# Editing a nanobody against an archaeal OB domain-containing protein

The target is an OB domain-containing protein from Archaea.

Target sequence: MTYQFLRAGEIIRGTIQENGSLKTPLRSNIRNVRLVGLITERIDSENQSLPLSFTFLNLEDGSGSVQVRAFGEKKRQMVEAIKIGDAIMVKGEIGKQEERFYVRPKIARKLSFVDELYNRSRTILSYFLRSI

Starting nanobody, numbered sequentially along its chain: QVQLQESGGGLVQAGGSLRLSCAASGRTSSIIVMGWFRQAPGKEREFVATVSRLEPISVYADFVKGRFTLSRDNAKNMVYLQMNSLKPEDTAVYYCGALALFRSGGSRTLQDYWGQGTQVTVSS

The predicted pose of the binder on its target:
Amino acid sequence: MTYQFLRAGEIIRGTIQENGSLKTPLRSNIRNVRLVGLITERIDSENQSLPLSFTFLNLEDGSGSVQVRAFGEKKRQMVEAIKIGDAIMVKGEIGKQEERFYVRPKIARKLSFVDELYNRSRTILSYFLRSI
Amino acid sequence: QVQLQESGGGLVQAGGSLRLSCAASGRTSSIIVMGWFRQAPGKEREFVATVSRLEPISVYADFVKGRFTLSRDNAKNMVYLQMNSLKPEDTAVYYCGALALFRSGGSRTLQDYWGQGTQVTVSS
């Protein structure tokens, strides 16, 4: 499965096409995305009266923000160790609720400083290559 | 604010079926989860079923699994509870519930909302 390297700002400027994929000013037919950013908010479903587990993370990358939404126990375990202030890489699918885009995570991982620089550089390179 | 309105309750013979509906209005774009609870006279409220508005994931209480089916219509902001093989012990007021996520003071908070309930009575 191929993940496209996107910044949050490109995602939030896009539209969902009839086939369910994302279209942005730069590209179309986007379903699977890879993002790198900092976690600025974490919301857990624990201690709520309606029993359905979820964890939402707000990911910011300087171009914008998107929410990473993990529903169900398996996906919550994937993000269990991620805290506010962590840099992460997330690979997942684009979802939309009304006017708001989010990412359904398939892979989420904390990044060291070196890993963060590497991943951000790959994203910048992807945008540069599209501009030529 | 979210408002919830139940419908579809009534009197039914044991072994029969009913379909409950719940319509959400107001700031429905903030709703994450919708579901059903019930309360029989003299008993505490008990969980029946919930569904995520965003993903195809549902949770059922053990006592209703296999007899009740929860479905949704997000375009109409509706959830439905199809109740089959009803028993007298299913007699209760059924409440629709919703869990919504709102931004408040620069942070986000989860808020519960409840309908007024609809009576289901199952005669033997």

Every structure and outcome here is a model's prediction, untested by experiment.

## V51A, L54R and L110R

Problem: What happens when V51A and L54R in CDR2 join L110R in CDR3?

Solution: The variant is expected to be a much weaker binder, so the starting design remains the parent. Binder L54 lies against target R69, F71 and Q97, and binder L110 against target I43, Q48 and F54, while binder V51 only grazes the target. The variant has no reliable pose. Placing charges on partly hydrophobic surfaces may be costly, though no single edit can be blamed.

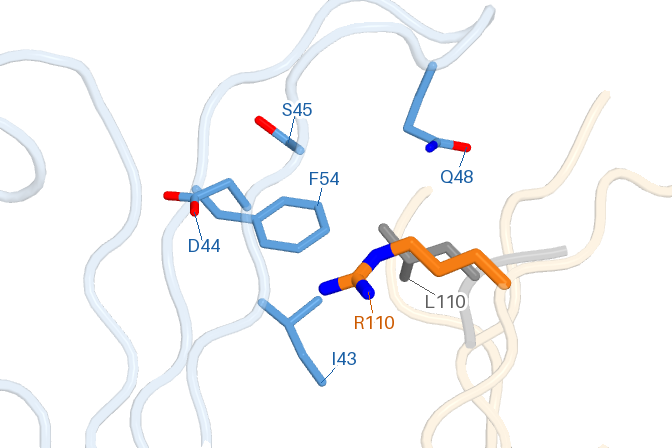
L110R overlaid on the parent's pose, with the old side chain gray, the new one orange and target residues, including I43, Q48 and F54, blue. In every panel, a dashed line is a polar contact in that particular model; the description keeps to bonds found in a majority of the models.

## S30D

Problem: What does a negative charge in CDR1, through S30D, change?

Solution: A stronger binder is expected, and it becomes the parent. The serine has no lasting partner, whereas D30 forms a salt bridge with target R100. That charge pairing probably outweighs the lost contact between binder V33 and target F54.

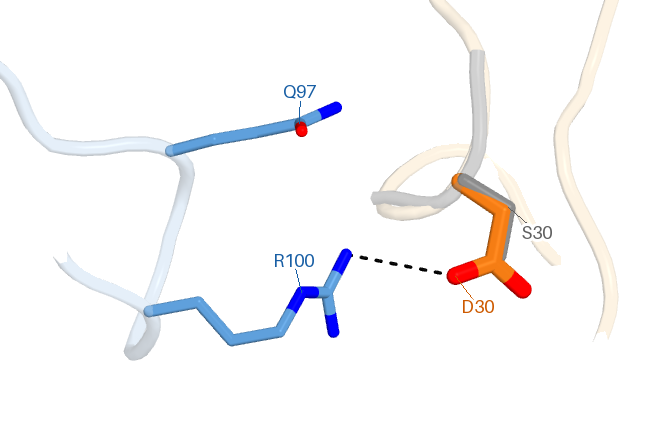
S30D beside target Q97 and R100.

## D30S, I31Y and L101V

Problem: How do D30S and I31Y in CDR1 fare with L101V in CDR3?

Solution: Predicted binding is far weaker, and the parent stays. Serine cannot keep the salt bridge to target R100, and valine may fall short of target I43 and F56, which leucine reaches. Binder I31 hydrogen-bonds to target Q97 through its backbone, so with no dependable pose, the tyrosine's effect is unclear.

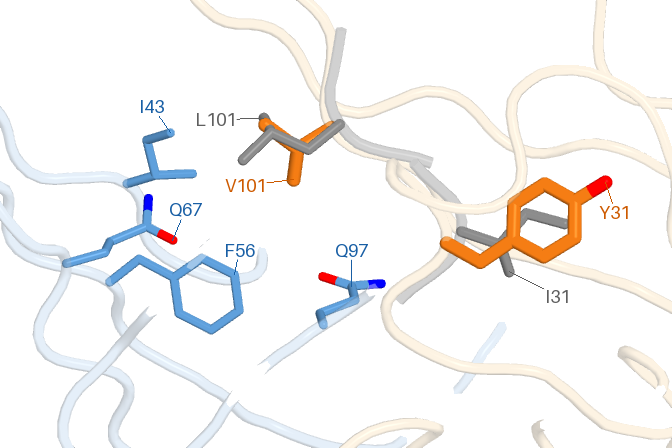
L101V and I31Y with target I43, F56, Q67 and Q97.

## V51P, L54W and L99I

Problem: Suppose CDR2 takes V51P and L54W, and CDR3 takes L99I. What follows?

Solution: This variant is expected to bind much more weakly and is dropped. In the parent, binder L54 adds a backbone hydrogen bond with target Y102 to its packing, and binder L99 meets target Q48 and F54. The new contacts are uncertain, but proline could distort the backbone leading into CDR2.

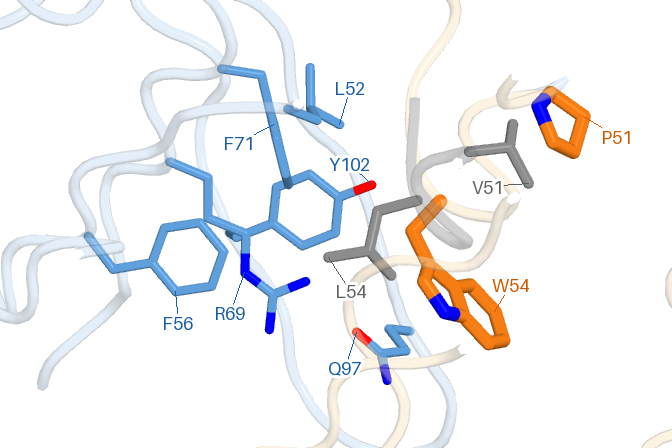
L54W and V51P near target L52, R69, F71 and Y102.

## S29H, E55Q and I57S

Problem: What comes of S29H in CDR1 with E55Q and I57S in CDR2?

Solution: The prediction is a far weaker binder with no settled pose, so the parent is kept. Neutral glutamine cannot reproduce binder E55's salt bridge with target R104, and serine offers little of the nonpolar surface that binder I57 presents to target L52 and F71. Histidine might also disturb binder S29's backbone hydrogen bonds to target Q97 and R100.

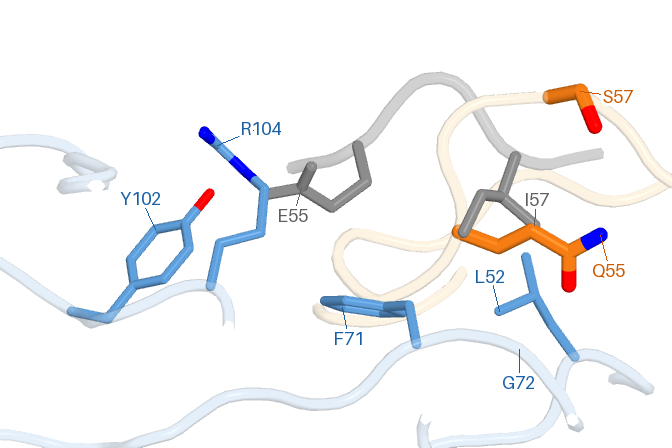
E55Q and I57S overlaid on the parent's pose, near target L52, F71, Y102 and R104.

## I32W, L54M and R108Y

Problem: With one edit in each CDR, how do I32W, L54M and R108Y do?

Solution: They are expected to give a much weaker binder and are discarded. Binder I32 nestles among target F54, F56 and F71, where tryptophan may be too large. R108Y gives up a salt bridge to target E41, and L54M alters a side chain resting on target F71. Without a trustworthy pose, the cause stays open.

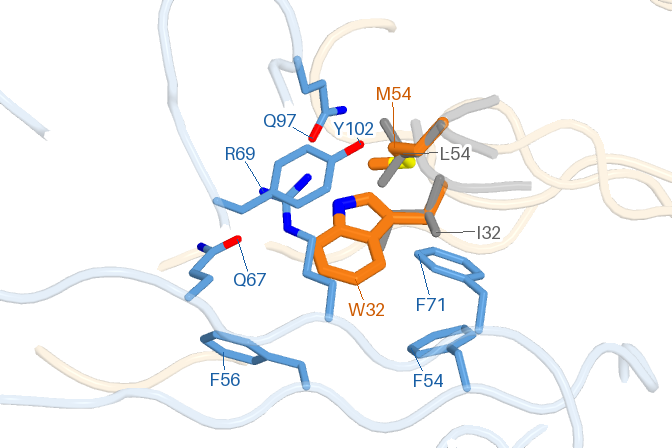
L54M and I32W among target F54, F56, R69 and F71.

## E55Q, V59M and R108H

Problem: Where do E55Q and V59M in CDR2, plus R108H in CDR3, lead?

Solution: Expected binding falls sharply, leaving the parent in place. Binder E55 and R108 pair with target R104 and E41 respectively, and binder V59 touches target L52. The variant cannot be placed reliably. Removing both charges is a plausible cause, although their effects cannot be separated from the methionine's.

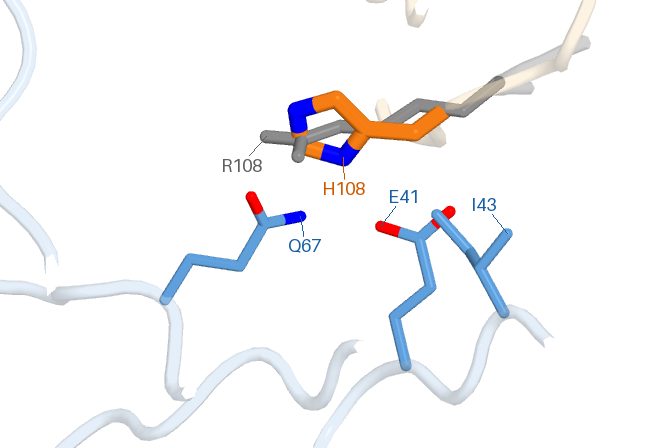
R108H beside target E41, I43 and Q67.

## T50N, L101R and L110N

Problem: What is the effect of T50N in CDR2 with L101R and L110N in CDR3?

Solution: A much weaker binder is predicted, and the edits are left behind. Binder T50 rests on target L50 and hydrogen-bonds to the backbone of target P51, while the two leucines together cover target I43, F54 and F56. No clear pose emerges, perhaps because making both leucines polar leaves this hydrophobic patch poorly matched.

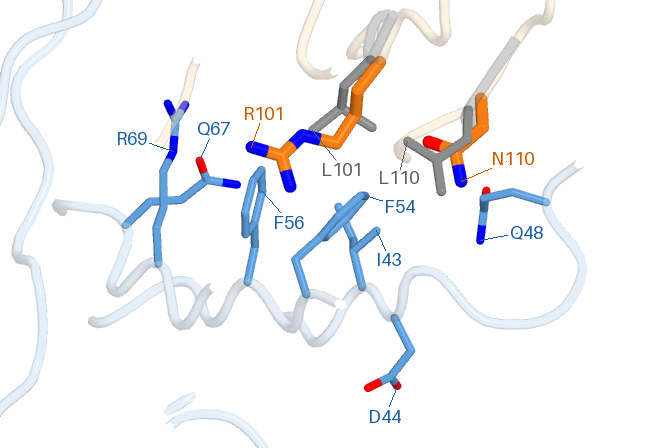
L110N and L101R overlaid on the parent's pose, near target I43, Q48, F54 and F56.

## R53I, E55F and I57L

Problem: How does CDR2 respond to R53I, E55F and I57L?

Solution: The variant is expected to be a far weaker binder, and the parent stands. Hydrophobic side chains cannot replace binder R53's salt bridge to target E98, or binder E55's polar bonds to target Y102 and R104. Leucine also changes the shape offered to target L52 and F71. Any of these could matter, as the pose is unresolved.

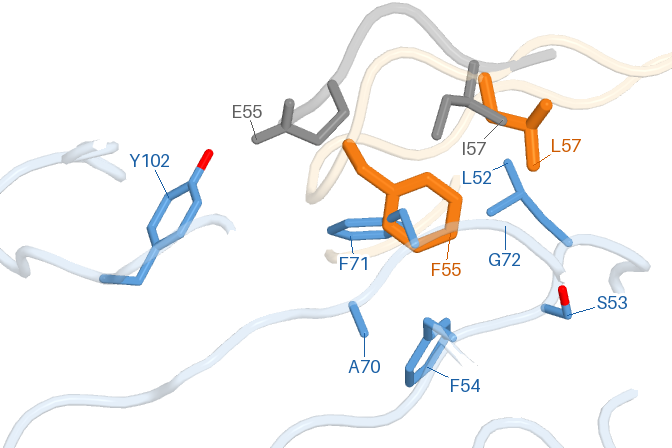
E55F and I57L overlaid on the parent's pose, near target L52, F71 and Y102.

## R108W

Problem: What if R108W alone puts a large aromatic side chain in CDR3?

Solution: This is expected to be a stronger binder, and W108 is carried forward. The salt bridge to target E41 gives way to a hydrogen bond, while packing on target E41 and I43 extends to R100. The broad ring apparently compensates for the lost charge and for contacts lost by binder I32, V33 and L54.

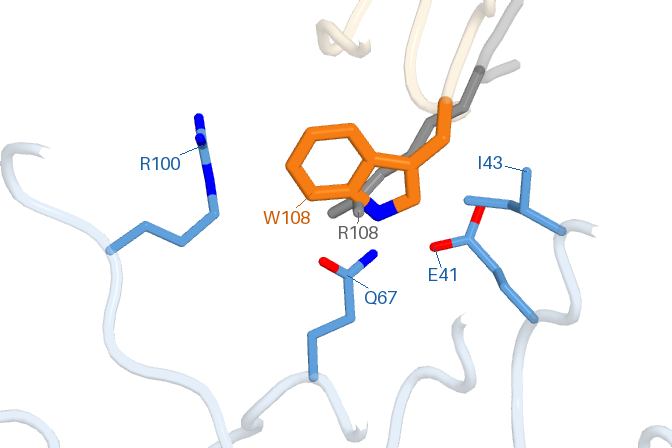
R108W with target E41, I43, Q67 and R100.

## I57H

Problem: How does the single CDR2 edit I57H compare with the parent?

Solution: It yields a much weaker predicted binder, so isoleucine stays. In this parent, I57 leans on target F71, whereas histidine contacts target L52 instead. Because the edit stands alone, it suggests that nonpolar packing against target F71 matters here and that a polar ring substitutes poorly.

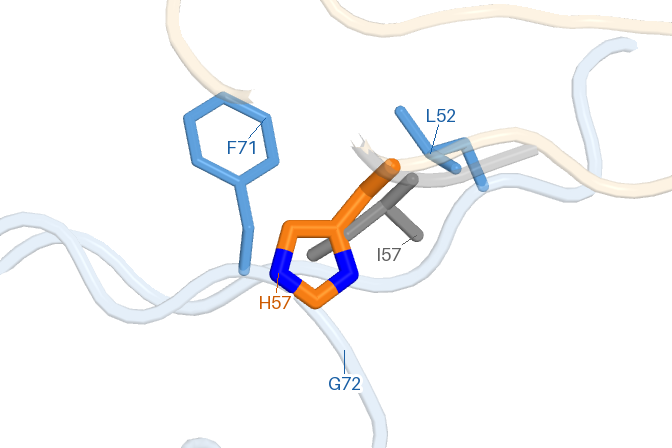
I57H near target L52, F71 and G72.

## S52A

Problem: What does removing a CDR2 hydroxyl through S52A do?

Solution: Binding is expected to stay about the same, and the parent is retained. Serine touches target L52 and F71, and alanine keeps only F71. Binder V33 and W108 gain contacts while binder L54 loses target R69 and F71, so the changes may simply cancel.

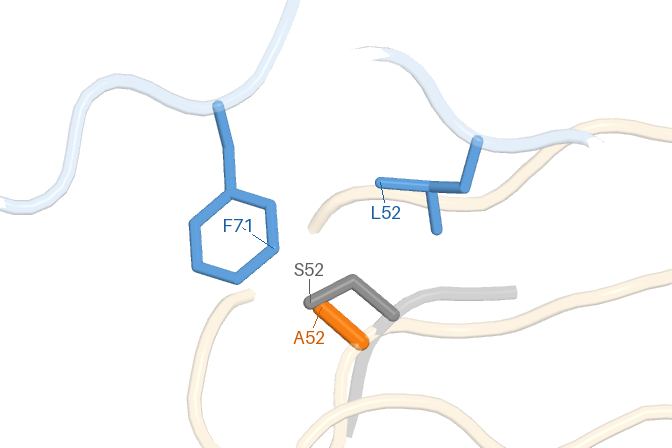
S52A beside target L52 and F71.

## V33A, L54Y and L101N

Problem: What results from V33A in CDR1, L54Y in CDR2 and L101N in CDR3?

Solution: Together they are expected to make a stronger binder, which becomes the parent. Binder Y54 keeps target Q97, leaves R69 and F71, and both contacts and hydrogen-bonds to target E98. Binder N101 keeps target F56 and trades I43 for a hydrogen bond to target Q67. The smaller binder A33 only brushes target L52, where valine packs.

Elsewhere, binder W108 gains a hydrogen bond to target N58, while some contacts with target P51 and L52 disappear. The new polar pairings may explain the gain, but no edit earns the credit alone.

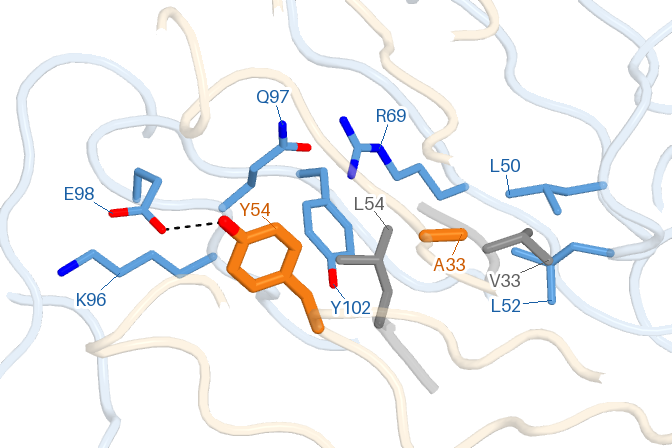
L54Y and V33A with target L50, L52, Q97 and E98.

## S52A, L99I and S107R

Problem: What happens when S52A in CDR2 accompanies L99I and S107R in CDR3?

Solution: The prediction is a stronger binder, and all three edits are kept. Binder I99 holds on to target Q48 but shifts from target F54 to L50, and binder T50 regains its hydrogen bond to the backbone of target P51. Binder positions 52 and 107 hardly reach the target before or after. Isoleucine's branching may suit this target loop, though its contribution is not isolated.

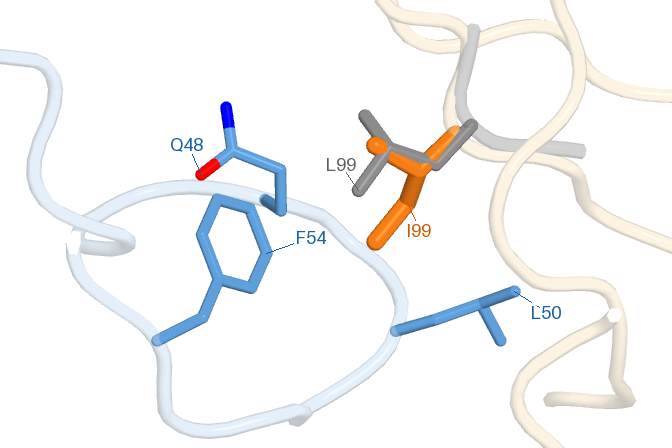
L99I beside target Q48, L50 and F54.

## V59I

Problem: What does one extra carbon in CDR2, from V59I, bring?

Solution: The variant is expected to bind about as well as the parent, which stays. Valine only skims target P51 and L52, while isoleucine settles against L52. The added contact brings no evident benefit, and the contacts alone do not say why.

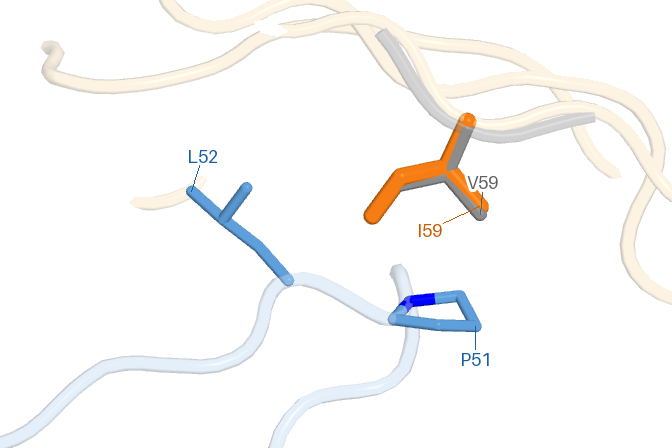
V59I next to target P51 and L52.

## The final design and what the target wants

The best design carries S30D, V33A, S52A, L54Y, L99I, L101N, S107R and R108W, and is expected to be a much stronger binder than the start, with a confidently modelled interface.

Final sequence: QVQLQESGGGLVQAGGSLRLSCAASGRTSDIIAMGWFRQAPGKEREFVATVARYEPISVYADFVKGRFTLSRDNAKNMVYLQMNSLKPEDTAVYYCGAIANFRSGGRWTLQDYWGQGTQVTVSS

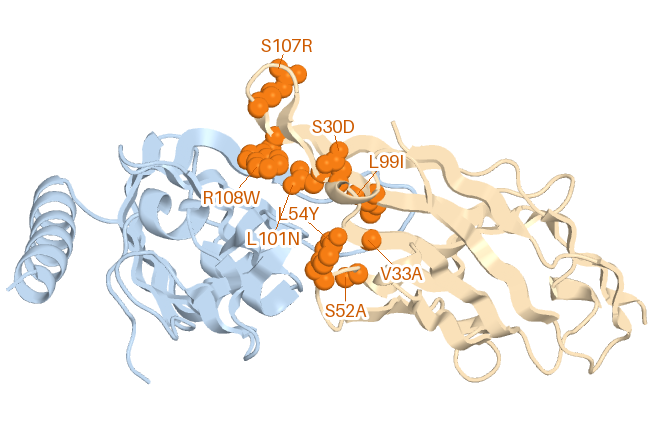
The final complex, with the target pale blue, the binder pale orange and side chains that differ from the start as orange spheres.

The predictions favor a hydrophobic center, with binder I32 on target F54 and F56, binder I57 on target F71, binder I99 on target L50, and binder L110 on target I43 and F54. Around it they favor matched polar partners: acidic binder D30 and E55 facing target R100 and R104, and hydrogen bonds from binder Y54, N101 and W108 to target E98, Q67 and N58 respectively.

Single edits give the clearest support to aspartate at binder position 30, tryptophan at 108 and isoleucine over histidine at 57. Combined edits suggest, less firmly, avoiding a neutral residue at 55, a polar one at 110 or a bulky one at 32. Such warnings depend on context, since L99I and edits at 54 and 101 appear in both weaker and stronger predicted binders.